Side-chain replacements in a nanobody against a tRNA adenosine deaminase

The target is a tRNA(adenine(34)) deaminase from ecological metagenomes, possibly a single domain of the enzyme.

Target sequence: MKSKRLDDCYLYTTFEPCPMCTSAVIWAKMKGIVFGANMNDETEQCPQRIKIRCFNIIKKGTPKLELYSNFMRKECKELLKLCR

Starting nanobody (VHH), 125 residues: QVQLVESGGGLVQAGGSLRLSCAASGRTDDIYAVGWFRQAPGKEREFVAAIDDLYDNTYYADSVKGRFTISRDNAKNTVYLQMNSLKPEDTAVYYCAAMDDVSYYTYLEGLYNYWGQGTQVTVSS

Predicted starting complex, target first:
């Protein structure tokens, strides 16, 4: 019952979600994910530590969720230069 | 990165069938969608069909809908284009292409990062 509130929620993130974050969205039964920069946009300052694309996890999960990329990708790529 | 190799092209009579194959190698887990495009002599390259790797959604140009079927064999990293009821107007070089980014606009060739060399399909009248 408490988890039903997230059914209409989207995760917005600057960087393609890692497997941990992607799995959390699936378990929370969220409606979808919107991200800006994809895994191939990683930088030395903000590397992808687990090189598994989020759609490869999502396709094996239930329920189905919506997936959108390239949301303000140019701006999101610039933010990847600021990671620690 | 990703390499794509088309096969299965050739000469066929109108009304006949061909199956094109697109074998992918390299970093194939980066592929979100595979599409087929074609270019007849003197014409712009046009979208034919695509399939995504998320939920196997398929997309077809109106000119081929009902005659062509796109499918994928994940075990072989291969996408197929079954072309039935071929017409002389289907004569073209057919290109396999892949995109590594998520998009539902699979008909936009500018979104495809990897391209094969093309295979000739010739449909005689």

Residues are numbered sequentially along each chain, not by an antibody scheme. The target's site combines hydrophobic side chains (Phe55 and Ile58 in a helix, Leu67 and Tyr68 in a strand) with several asparagines and the basic Arg53, Lys59, Lys64 and Arg73. All three of the binder's CDR loops reach it.

Every structure and every change in binding described here is computed, and none has been confirmed by measurement. Each round modifies the current lead, the best design so far, which is initially the starting nanobody.

Round 1. The predicted verdict on D29A with D30I is greatly reduced binding. In the lead's CDR1, Asp29 makes a backbone hydrogen bond with target Asn56, and Asp30 forms a salt bridge with target Arg53. The variant has no reliable docked position. Isoleucine cannot form that salt bridge, a plausible cost, although the two replacements are not separated.

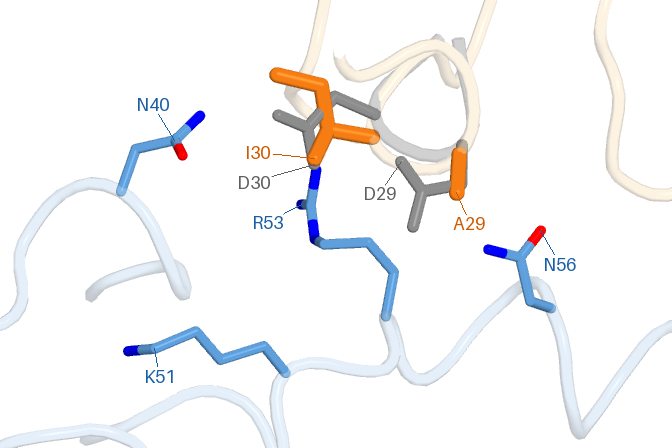
D29A and D30I near target Asn40, Lys51, Arg53 and Asn56, with old side chains gray, new ones orange and target residues blue. In every panel, a dashed line is a polar contact in that particular model; the description keeps to bonds found in a majority of the models.

Round 2. Y32F, applied to this binder, yields a tighter predicted binder. The CDR1 ring rests against target Phe55 before and after, and the binder's Val102 now reaches Phe55 too. Removing the hydroxyl probably suits this hydrophobic patch. The variant becomes the current lead.

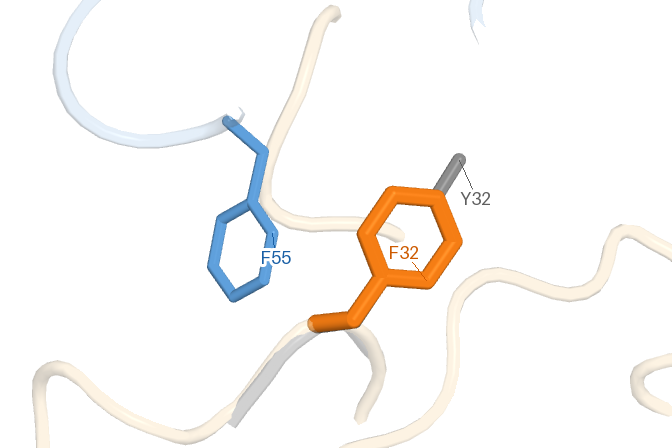
Y32F beside target Phe55.

Round 3. Y55I with D101Q, compared with the current lead, is predicted to reduce affinity sharply. Tyr55 in CDR2 lies against target Lys64 and hydrogen-bonds to the backbone of target Leu65. Asp101 in CDR3 hydrogen-bonds to target Ser69 and Asn70 and pairs with Arg73. The replacements remove a phenolic ring and a charge, and either loss could explain why no dependable complex emerges.

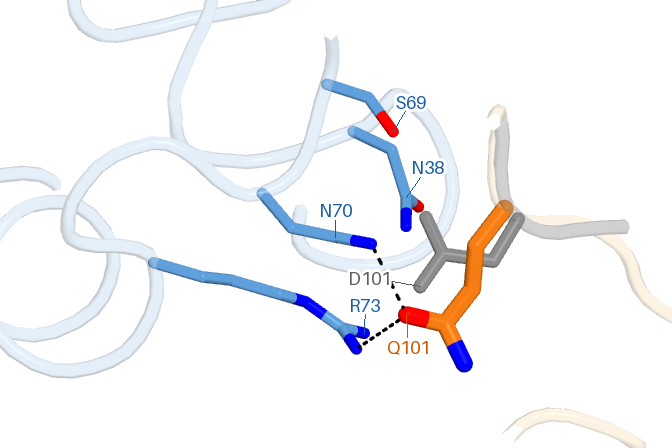
D101Q near target Asn38, Ser69, Asn70 and Arg73.

Round 4. The computed verdict on D53N is essentially unchanged binding. Asp53 in CDR2 lies against target Lys59 and forms a salt bridge with it, whereas asparagine offers a hydrogen bond. A neutral polar partner appears sufficient, but the lead keeps aspartate.

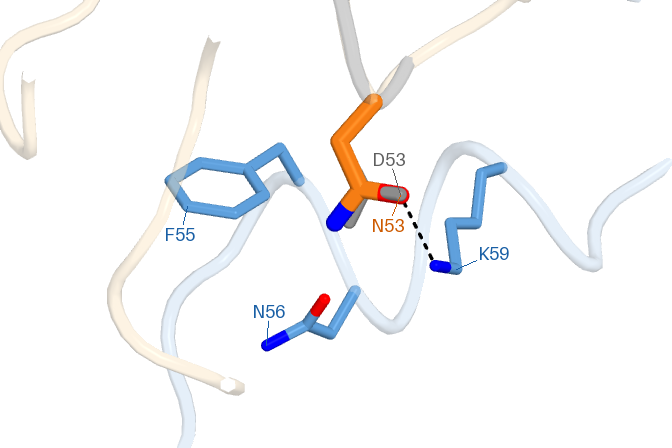
D53N near target Phe55, Asn56 and Lys59.

Round 5. D30W with F32S yields a looser predicted binder. Trp30 keeps the backbone hydrogen bond to target Arg53, lies against target Met39, Lys51 and Arg53, and hydrogen-bonds to Asn40, but the salt bridge is gone. Ser32 still touches target Phe55 with a much smaller side chain. The binder also loses Asp101's salt bridge to target Arg73 and Val102's packing against target Ser69. The new contacts evidently do not repay the combined losses.

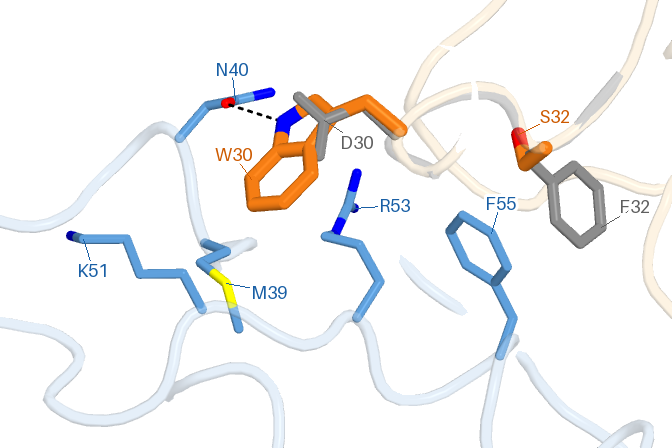
D30W and F32S near target Met39, Asn40, Lys51, Arg53 and Phe55.

Round 6. I31Y with Y55W is predicted to reduce affinity greatly. Ile31 in CDR1 only grazes target Phe55, while the binder's Tyr55 engages target Lys64 and Leu65. The variant cannot be placed with confidence. Tryptophan is bulkier than tyrosine and lacks its hydroxyl, so it may fit poorly, though this round does not isolate it.

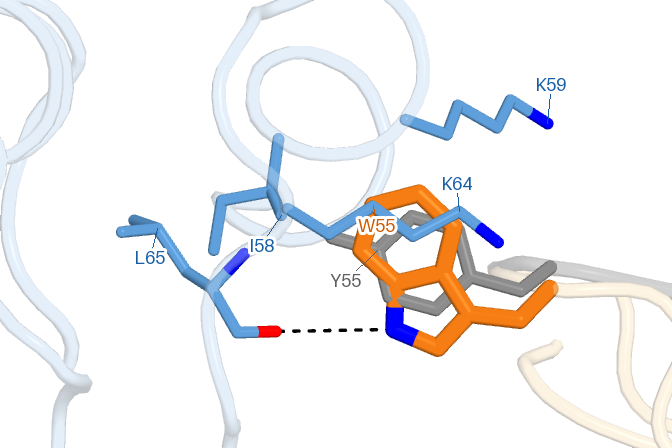
Y55W near target Ile58, Lys59, Lys64 and Leu65.

Round 7. The predicted verdict on D29S is little change in binding. Ser29 preserves the backbone hydrogen bond with target Asn56, suggesting that the carboxylate is dispensable here. The lead stands.

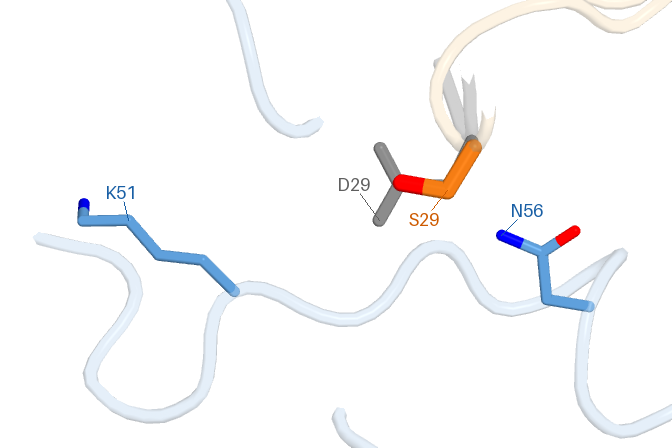
D29S near target Lys51 and Asn56.

Round 8. D29G, Y55D and D100S together yield a much looser predicted binder, with no settled orientation. Besides the contacts of binder positions 29 and 55, they put at risk those of Asp100 in CDR3, which hydrogen-bonds to target Asn40 and, through the backbone, to Arg53. All three side chains shrink, and the cost cannot be apportioned.

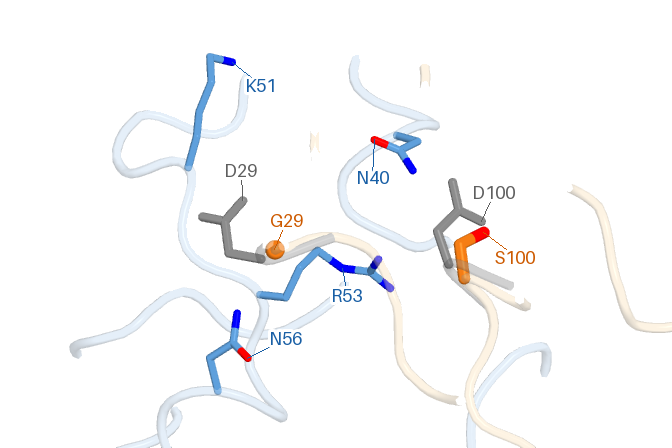
D29G and D100S near target Asn40, Lys51, Arg53 and Asn56.

Round 9. Y104F, compared with the current lead, is predicted to roughly preserve affinity. Tyr104 in CDR3 hydrogen-bonds to the backbone of target Leu67 and leans on Tyr68, whereas phenylalanine packs against Leu67. The binder's Asp101 trades target Asn70 for Asn38 and Asn40, Val102 trades target Leu67 for Phe35, and Leu54 loses target Lys59. Gains and losses seem to cancel, and Tyr104 is retained.

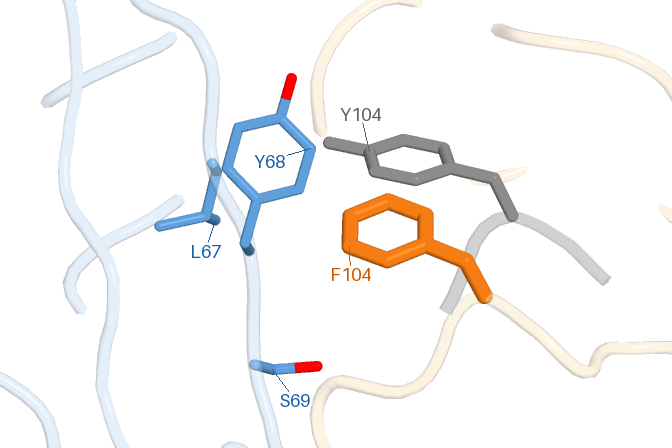
Y104F near target Leu67, Tyr68 and Ser69.

Round 10. The computed verdict on I31F with D101N is reduced binding. Phe31, like isoleucine, scarcely meets target Phe55. Asn101 hydrogen-bonds to target Asn38 but gives up Ser69, Asn70 and the salt bridge to Arg73. The contacts point to position 101 as the likelier cause.

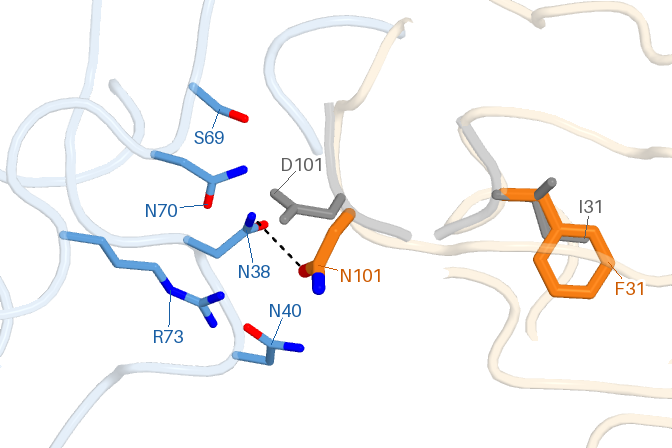
D101N and I31F, with target Asn38, Asn40, Ser69, Asn70 and Arg73.

Round 11. V102D, applied to this binder, yields a far looser predicted binder. Val102 in CDR3 nestles against target Phe55, Leu67 and Ser69, and with aspartate no convincing complex forms. Burying a carboxylate in this largely nonpolar spot probably costs too much in lost hydration.

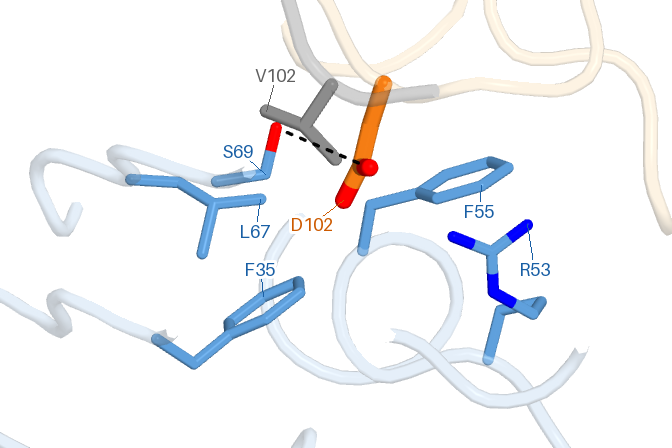
V102D near target Phe35, Arg53, Phe55, Leu67 and Ser69.

Round 12. D30I with V102L is predicted to reduce affinity sharply. The binder's placement again becomes uncertain. Leucine is hydrophobic but may be too long for valine's place between target Phe55 and Leu67. However, D30I removes the salt bridge to target Arg53, as in round 1, and could account for the result alone.

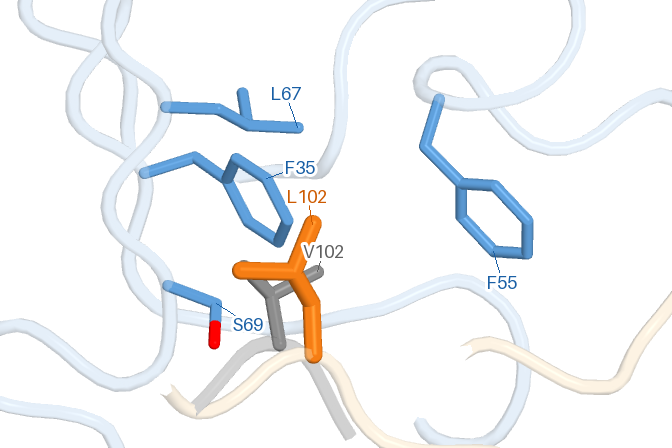
V102L near target Phe35, Phe55, Leu67 and Ser69.

Round 13. The predicted verdict on D29M, L54Q and Y55L is much weaker binding, without a trustworthy docked structure. Leu54 in CDR2 contacts target Phe55, Ile58, Lys59 and Leu67, a mostly nonpolar surface that should suit glutamine poorly. Leucine at binder position 55 also lacks a side-chain donor for the backbone of target Leu65. No single replacement can be blamed.

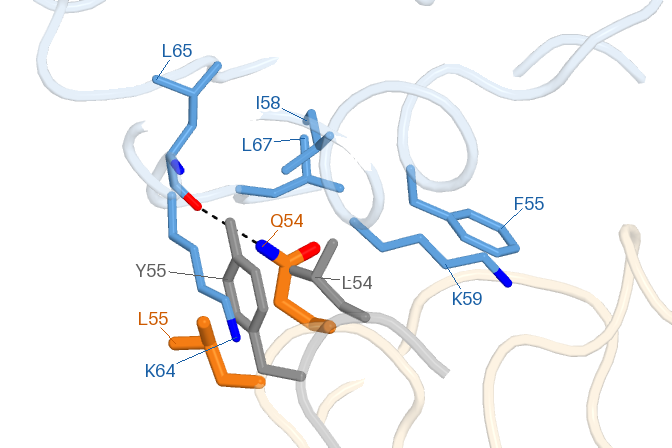
L54Q and Y55L near target Phe55, Ile58, Lys59, Lys64, Leu65 and Leu67.

Round 14. D52E with D100Y yields a tighter predicted binder. Position 52 in CDR2 makes no consistent target contact with either residue. Tyr100 keeps aspartate's hydrogen bonds to target Asn40 and Arg53, adds one to the Asn40 backbone, and packs against Asn38, Asn40 and Arg53, while the binder's Asp101 loses its bond to target Asn70. Added surface with retained polar bonds is the likely benefit, though D52E may contribute indirectly. Both replacements enter the current lead.

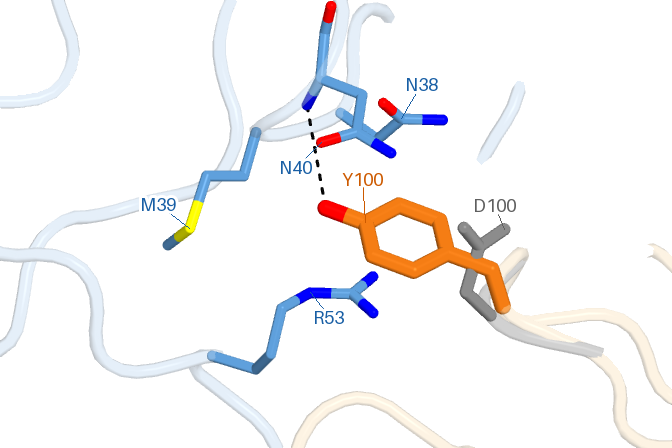
D100Y near target Asn38, Met39, Asn40 and Arg53.

Round 15. F32H, compared with the current lead, is predicted to reduce affinity greatly. Phe32 rests on target Phe55, and the histidine variant finds no reliable fit. Imidazole is presumably a poorer partner for this patch, but polarity alone does not explain the size of the effect, since the serine variant of round 5 stayed docked.

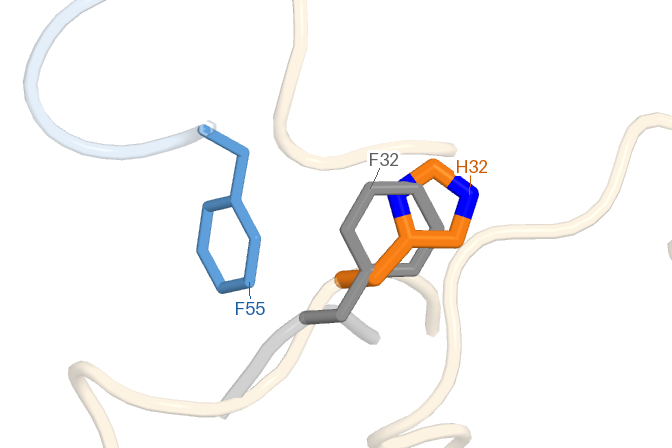
F32H beside target Phe55.

Round 16. The computed verdict on D29E, I31Y and Y105R is improved binding. Glu29 keeps the backbone bond with target Asn56, Tyr31 only brushes target Phe55, and position 105 in CDR3 has no lasting target contact before or after. The binder's Asp30 now packs against target Arg53, but the contacts do little to explain the gain. All three replacements are carried forward. That I31Y is accommodated here casts further suspicion on Y55W in round 6.

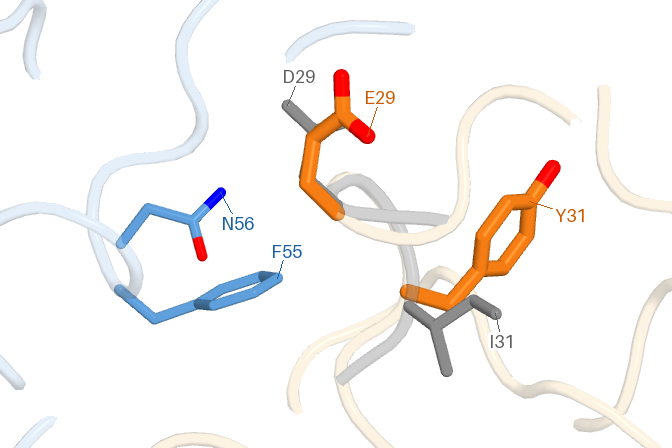
D29E and I31Y near target Phe55 and Asn56.

Round 17. D30Y, Y55F and D101V together yield a much looser predicted binder whose position is unresolved. They remove the binder's carboxylate beside target Arg53, the hydroxyl that probably bonds to target Leu65, and the carboxylate now engaging target Asn38 and Arg73. Any of these polar losses could matter.

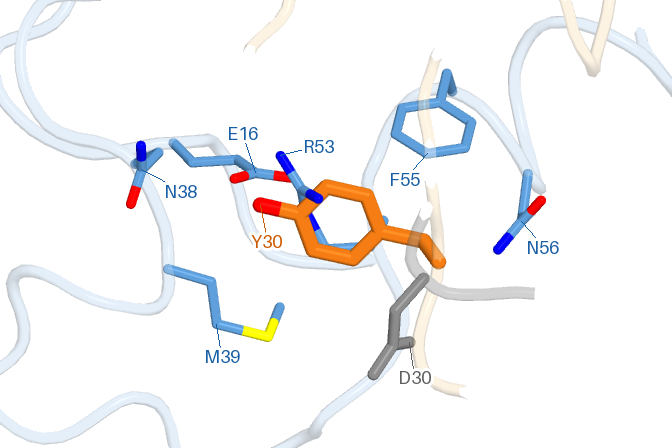
D30Y, superimposed on the earlier design's pose, near target Asn38, Met39, Arg53, Phe55 and Asn56.

Round 18. D53W with L54G is predicted to reduce affinity sharply, and no credible complex results. Tryptophan puts a bulky ring where aspartate pairs with target Lys59, and glycine removes the side chain spanning target Phe55, Ile58, Lys59 and Leu67. Either could unseat CDR2.

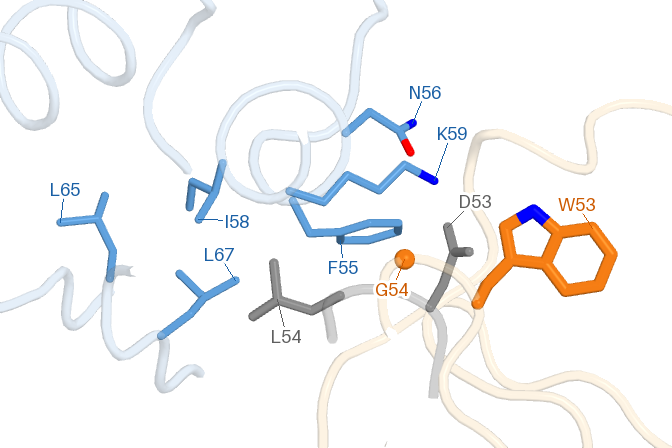
D53W and L54G, superimposed on the earlier design's pose, near target Phe55, Ile58, Lys59 and Leu67.

The best design is the lead from round 16, carrying D29E, I31Y, Y32F, D52E, D100Y and Y105R. It is predicted to bind far better than the starting nanobody, with moderate confidence in the modelled interface.

Final sequence: QVQLVESGGGLVQAGGSLRLSCAASGRTEDYFAVGWFRQAPGKEREFVAAIEDLYDNTYYADSVKGRFTISRDNAKNTVYLQMNSLKPEDTAVYYCAAMYDVSYRTYLEGLYNYWGQGTQVTVSS

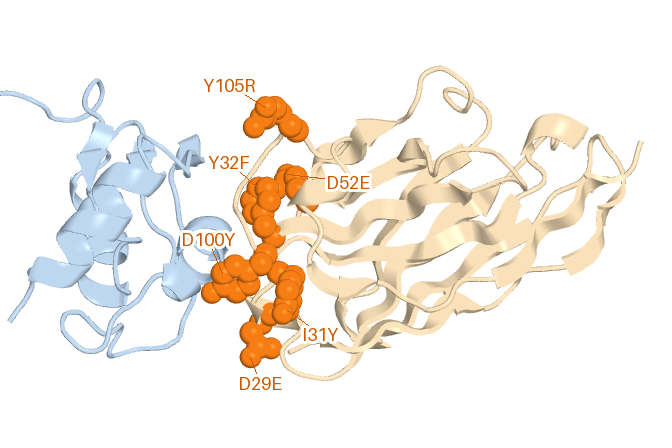
The final complex, with the target pale blue, the binder pale orange and side chains that differ from the start as orange spheres.

For this target, the predictions favor a hydrophobic center formed by the binder's Phe32, Leu54 and Val102, all meeting target Phe55 and the last two also meeting Leu67. Histidine at 32 and aspartate at 102 are the clearest things to avoid, since each is heavily penalized on its own.

Around that center, they favor binder side chains that combine packing with hydrogen bonding: Tyr100 against target Asn38, Asn40 and Arg53, and Tyr55 against target Lys64 and Leu65. Aspartate appears best kept at binder position 30, beside target Arg53, and at 101, opposite target Arg73. Every variant altering binder position 30, 54, 55 or 101 fares worse, although always with other replacements present. There is more latitude elsewhere in the binder, where position 29 accepts serine or glutamate, 53 accepts asparagine and 104 accepts phenylalanine.